Interviewer: An exposed phenylalanine stands out on one helix of our target, a helix-turn-helix DNA binding domain protein, which is paired here with an 81-residue minibinder.

The target sequence: MTATYEQVIAALRAAEERETKAARKRLTLFALESVATDGFPRVSAYTVDALVGRGLIEPVPGDKTPRYQLTAEGRIMLHANPAESEPGDKLVLFGGL

The starting binder: MSKEEFFDELELEIAEIKLRKFKKILKVAKEFPGAPVKEIYRSDKKEILTYYEEILKSPNYSPEVKEKVKEFYEEVKSAPN

Computed backbone of the complex, before any changes:
């Protein structure tokens, strides 16, 4: 099979798009897990505003310490992307000590 | 890992992904010299430079991220036209 230069360029652009989306998804999942743990997203205010705007997290009402909670959509996203489905053999690269 | 360190590393990963793709496009442009490939290469060069410039001028990124992105920017800027 002989690829044309157009096909090669299109494949490179598609790979970049997939890789950047995967990296941004990891950032999103990190923040959602952190909110689920203790209500603090631990990402920049810019990223917090984006997650709120996407409907994934929301401020906890009436809390004098600014904490967040997951929305239904945020819980769906976090649940659909578990760290691993089988313990032991499929470790997440960012598992903590 | 602190949230700032994780966020910085992720932003640098994206910047590196874009640099890696740019270098592969440059290789394609060298292997297929002609107006259509060269126009594609120049458009992609402009796009990645614009992406890095937006990071460098934004107040939302740490000085450490900006220093690394500036290195990537200069590398792309110095590439053939």
């Amino acid at each position: 099979m002989t690829a044309t230069y157009e096909q090669v360029i299109a494949a490179l652009r598609a790979a970049e798009e997939r890789e950047t989306k995967a990296a941004r998804k990891r950032l999103t999942l990190f923040a959602l897990e952190s909110v689920a743990t203790d209500g603090f997203p631990r990402v920049s205010a810019y990223t917090v505003d984006a997650l709120v705007g996407r409907g994934l997290i929301e401020p906890v009402p009436g809390d004098k310490t600014p904490r967040y909670q997951l929305t239904a959509e945020g819980r769906i996203m976090l649940h659909a992307n578990p760290a691993e489905s089988e313990p032991g053999d499929k470790l997440v690269l960012f598992g903590g000590l | 890992m602190s949230k700032e360190e994780f966020f910085d590393e992720l932003e640098l990963e994206i910047a590196e992904i874009k640099l890696r793709k740019f270098k592969k496009i440059l290789k394609v442009a060298k292997e297929f010299p002609g107006a259509p490939v060269k126009e594609i290469y120049r458009s992609d060069k402009k796009e990645i430079l614009t992406y890095y410039e937006e990071i460098l001028k934004s107040p939302n990124y740490s000085p450490e991220v900006k220093e690394k992105v500036k290195e990537f920017y200069e590398e792309v800027k110095s590439a053939p036209n």

How does the binder meet that phenylalanine?

Designer: Target F30 lies against binder F6. Further along the binder's first helix, L10 and I14 cover target L27 and A23, and charged side chains pair with target R26, E19 and E16. A loop and the second helix gather around target Y5. All structures and binding effects here are computed predictions, with no experimental measurements behind them.

Interviewer: Each variant faces the incumbent, the best design so far. What do binder mutations E13R, I17F, K18N and I40Y do?

Designer: The variant is a poorer predicted binder, with no reliable placement on the target. E13R turns a salt bridge with target R26 into possible repulsion, and K18N removes the charge paired with target E16. The new rings may also crowd their neighbours.

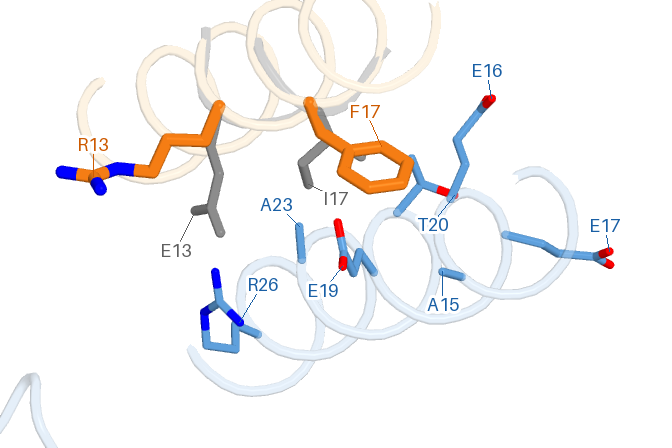
I17F and E13R overlaid on the earlier pose near target E16, E19 and R26, with old side chains gray, new ones orange and target residues blue. These views use one predicted model apiece and draw its polar contacts as dashes; some don't hold up in repeat predictions, and the text doesn't count them.

Interviewer: And E13N with K18P?

Designer: The modelled interface improves, making this the incumbent. Both positions give up their salt bridges, but binder E4 now pairs with target R42, K3 comes near that same arginine, and F7 reaches target S34. Proline usually disturbs a helix, so the first helix may settle differently, though neither mutation is isolated.

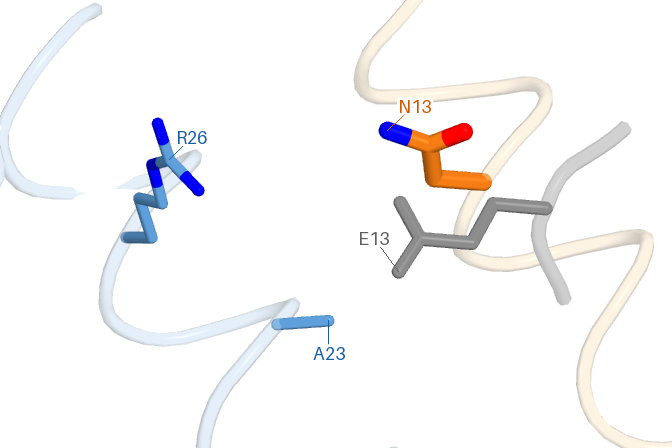
E13N beside target A23 and R26.

Interviewer: What about F7G, I14P, D44E and Y61F?

Designer: That scores far below the incumbent, and no dependable complex emerges. F7G removes a ring lying across target F30, A31, S34, R42 and V43. I14P puts a helix breaker where isoleucine covers target A23, R24 and L27. The proline is a plausible culprit, but four mutations share the result.

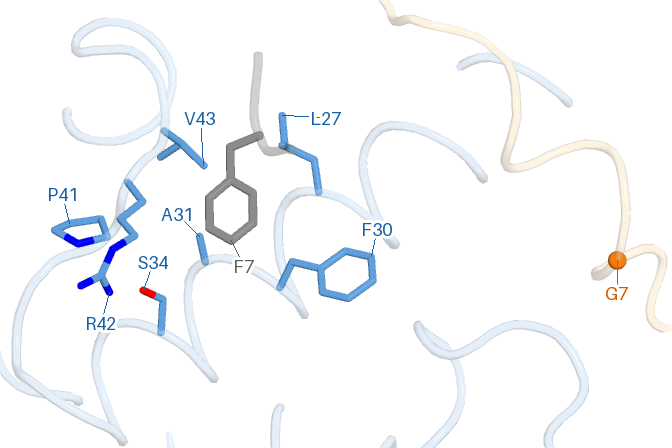
F7G overlaid on the earlier pose near target F30, S34, R42 and V43.

Interviewer: How do F6Y and I17Y fare?

Designer: They are computed to be strongly unfavorable, leaving the binding geometry uncertain. F6Y adds a hydroxyl to the ring against target F30. Binder I17 fits among target E16, E19 and T20, where tyrosine may be too bulky.

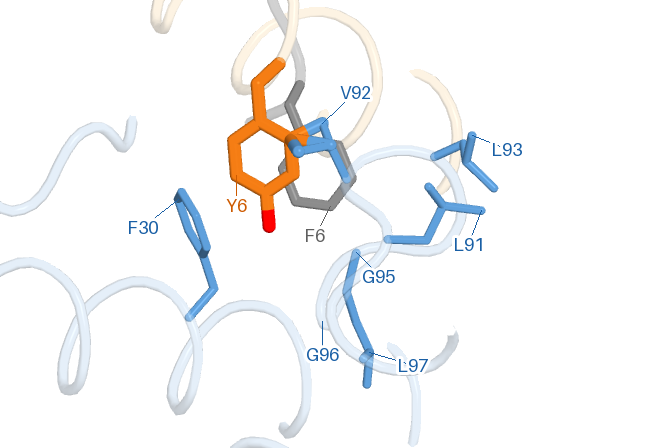
F6Y near target F30, L91 and L93.

Interviewer: Take P18R, K24L and I40Y.

Designer: This is a much poorer predicted binder, without a settled position. In the incumbent, P18 only grazes target E16, while K24 rests on target L12 and I40 on target I9. Reshaping that packing may cost more than replacing the proline recovers.

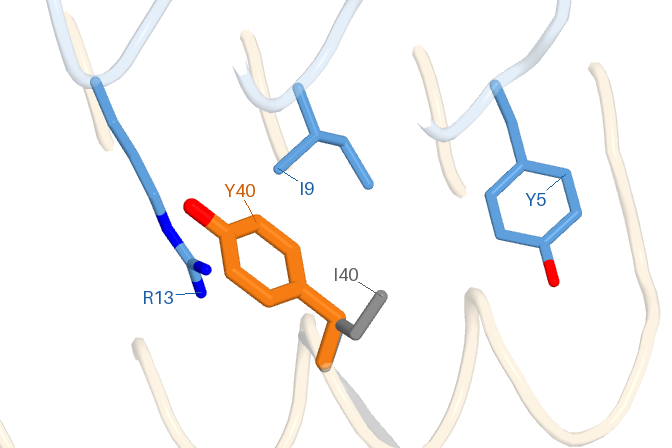
I40Y overlaid on the earlier pose near target Y5, I9 and R13.

Interviewer: What does Y51I do?

Designer: The modelled interface deteriorates sharply, and the docking becomes unreliable. Binder Y51, in the second helix, hardly reaches target R24, so the contacts don't explain this. The tyrosine may support the binder's own fold.

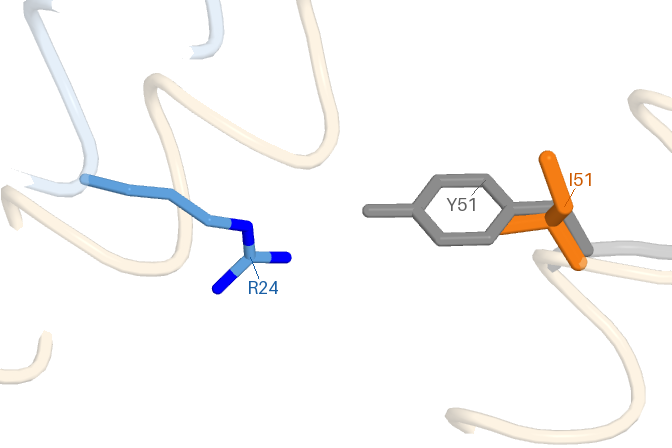
Y51I overlaid on the earlier pose beside target R24.

Interviewer: And K21I, I25K, F32I and N60T?

Designer: Together they score far below the incumbent, with no trustworthy placement. I25K brings a charge to the nonpolar target pair I9 and L12, which is probably costly. The binder also gives up K21's salt bridge to target E16 and F32's ring against target Y5, while N60T alters the loop beside target A45 and Y46.

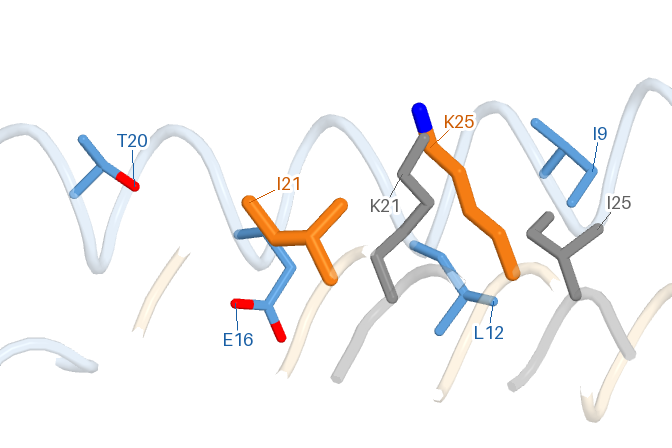
K21I and I25K near target I9, L12 and E16.

Interviewer: What comes of K3D, P18N and P36L?

Designer: They make a far poorer predicted binder, whose contacts can't be read reliably. K3D looks complementary to target R42, but any benefit is hidden. Binder P36 sits against target Y5 near the start of the second helix, so leucine might disturb that corner.

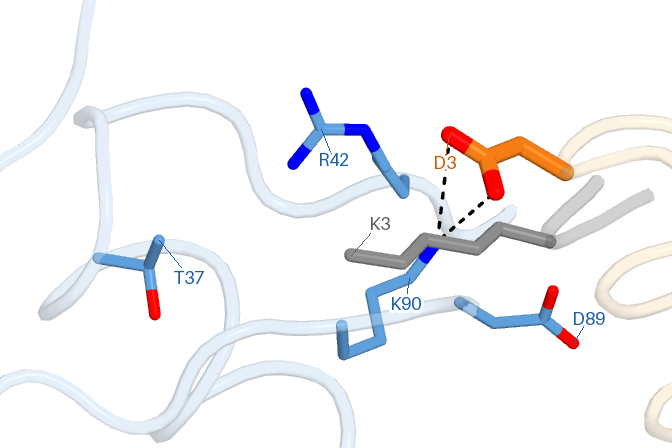
K3D near target T37 and R42.

Interviewer: How about I25N by itself?

Designer: It is computed to be highly unfavorable, and no convincing arrangement remains. Binder I25 lies against target I9 and L12. Asparagine is polar and a weak helix former, so this position probably needs a hydrophobic side chain, for the interface or the fold.

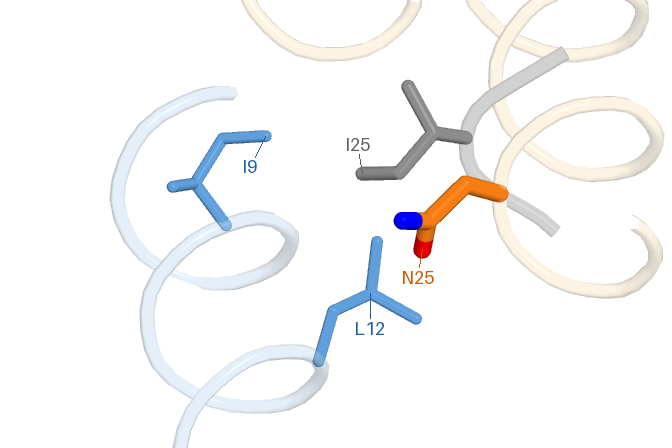
I25N beside target I9 and L12.

Interviewer: And I14F with F32R?

Designer: The modelled interface deteriorates severely, with no clear way to dock. Phenylalanine may overfill the space among target A23, R24 and L27, while arginine replaces the aromatic partner of target Y5. Either could be responsible.

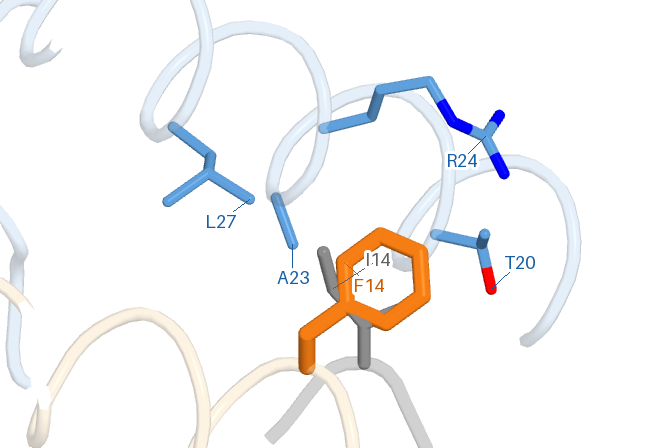
I14F among target T20, A23, R24 and L27.

Interviewer: What happens with E4N, F7Y, L10F and K21I?

Designer: This variant scores above the incumbent and replaces it. Binder I21 still covers target L12 and E16, losing lysine's salt bridge but also its like-charge encounter with target R13. Binder F10 extends to target R26, and Y7 lies on target L27, V43 and S44. Position 4 loses its bridge to target R42, while binder E9 gains one with target K90. K21I also belongs to an earlier losing set, so its company evidently matters.

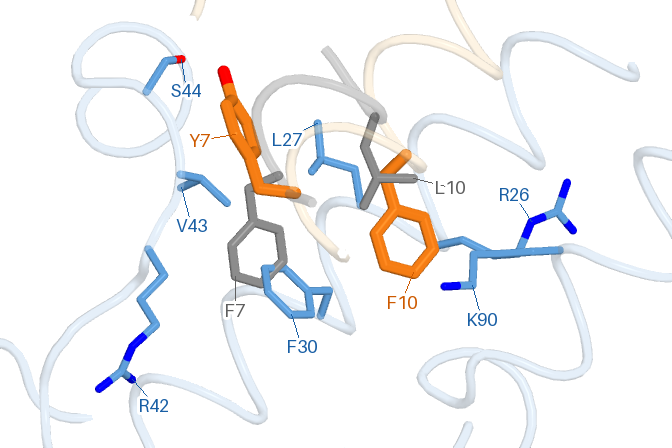
F7Y and L10F near target R26, L27, F30, V43 and S44.

Interviewer: From there, F6I, Y7F, E9F and I21L?

Designer: The result is a poorer predicted binder. E9F exchanges the bridge to target K90 for contact with target L91 and F94. Binder I6 keeps target F30 but loses P87, F7 trades target S44 for R42, and L21 keeps the same partners. The added nonpolar contact apparently fails to cover the losses.

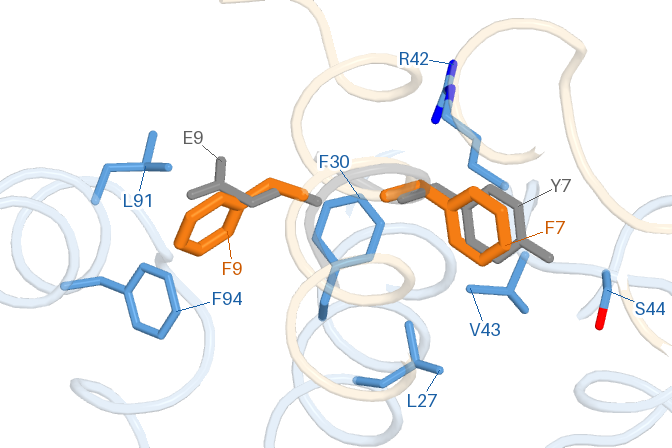
Y7F and E9F near target L27, R42, V43, L91 and F94.

Interviewer: What about Y7G, A35M and Y61F?

Designer: These are computed to be favorable and are carried forward. Binder G7 only brushes the target, but E11 now hydrogen bonds to target S44, including its backbone, and loop residue F61 settles on target S44 and Y46. Removing the ring at position 7 may make room for this, outweighing lost contacts with target I9, P87 and K90. Binder M35 makes no consistent contact.

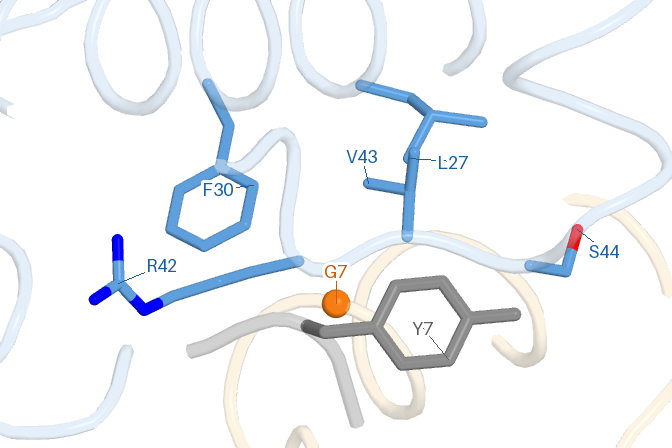
Y7G near target L27, F30, R42, V43 and S44.

Interviewer: And F10L, restoring the starting residue?

Designer: That is a better predicted binder and becomes the incumbent. Leucine meets the same target residues, R26, L27 and F30, and binder F6 regains target P87. The smaller side chain seems to fit better here, so a mutation inherited from a winning set can be worth undoing.

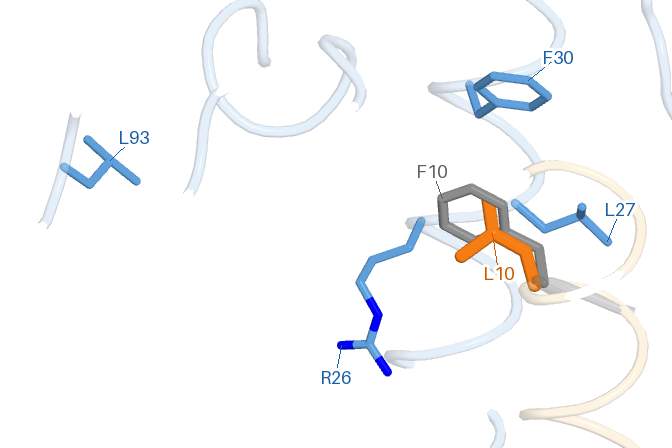
F10L against target R26, L27 and F30.

Interviewer: How do K3Q, G7M and R20Y compare?

Designer: They score far below the incumbent. R20Y sacrifices the salt bridge with target E19 for contact with target F94. Binder M7 fills the space by target F30, R42 and V43, and Q3 shifts from target R42 to F30. Binder N60 also loses its backbone hydrogen bond to target Y46. The lost polar pairings may matter more than the new packing.

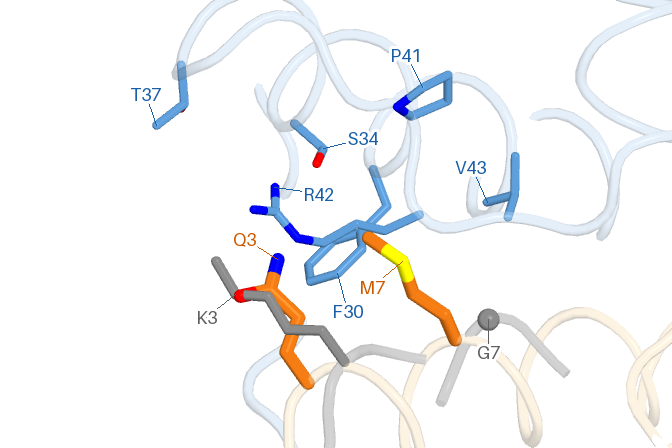
G7M and K3Q near target F30, R42 and V43.

Interviewer: Take N4E, F6L and N60A.

Designer: The modelled interface improves, and all three stay. Binder E4 recovers its salt bridge with target R42, a plausible contributor, and L6 still covers target F30. Binder A60 rests on target A45 and Y46, keeping the backbone hydrogen bond to A45 but not to Y46.

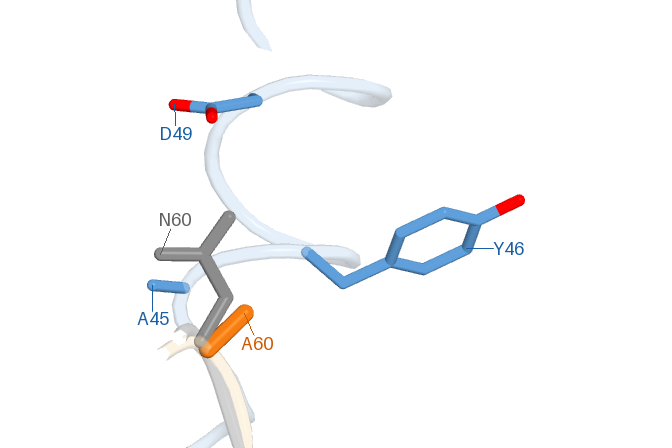
N60A beside target A45, Y46 and D49.

Interviewer: What of I14P, I21K and E39S?

Designer: The combination is computed to be very unfavorable, with no credible placement. Proline removes isoleucine's packing against target A23, R24 and L27 and may distort the helix. I21K could bring back repulsion with target R13, while binder E39 has no lasting contact to lose.

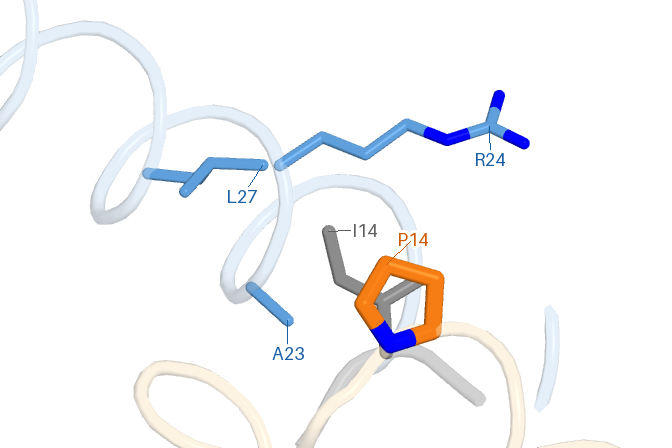
I14P overlaid on the earlier pose near target A23, R24 and L27.

Interviewer: And E4V, R20M, F32L and A60Q?

Designer: This variant scores below the incumbent. The salt bridges to target R42 and E19 both vanish, and binder L32 scarcely reaches target Y5. Binder Q60 adds a hydrogen bond to target D49 and M20 finds target L93, apparently too little compensation.

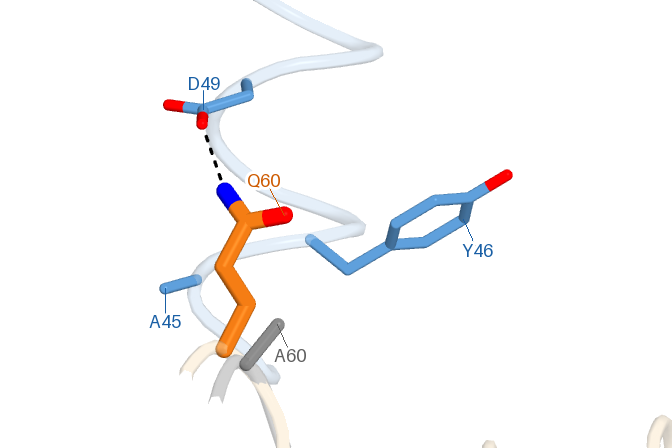
A60Q beside target A45, Y46 and D49.

Interviewer: Which design comes out best overall?

Designer: The incumbent formed by N4E, F6L and N60A, a far better predicted binder than the start, with a confidently modelled interface. It carries F6L, F7G, E13N, K18P, K21I, A35M, N60A and Y61F, with positions 4 and 10 back at their original residues.

Its sequence: MSKEELGDELELNIAEIPLRIFKKILKVAKEFPGMPVKEIYRSDKKEILTYYEEILKSPAFSPEVKEKVKEFYEEVKSAPN

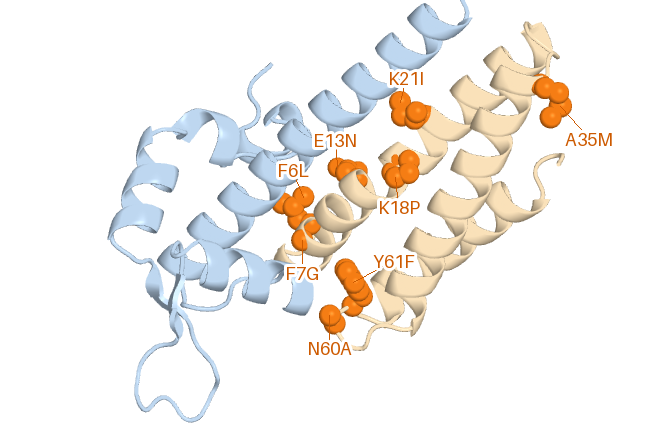
The final complex, with the target pale blue, the binder pale orange and side chains that differ from the start as orange spheres.

Interviewer: So what does this target want from a binder?

Designer: The predictions favor an aliphatic stripe along the first helix, with L6 and L10 at the target's F30 and L27 patch, I14 over target A23 and R24, and I17 and I21 by target E16. Leucine beats phenylalanine at position 10 in a direct comparison. Around the stripe, they favor binder E4, R20 and D44 opposite target R42, E19 and R13, and aromatic F32 on target Y5. Glycine at position 7 accompanies E11's hydrogen bonds to target S44 and T47, while the binder's A60 and F61 hold target S44 through Y46.

They disfavor polar replacements for binder I25 and isoleucine in place of Y51, although neither position is a steady contact in the final complex. Proline at 14, rings at 14, 17 or 40, and loss of binder R20 appear only in poorer predicted binders, but always alongside other mutations, so those cautions are less certain.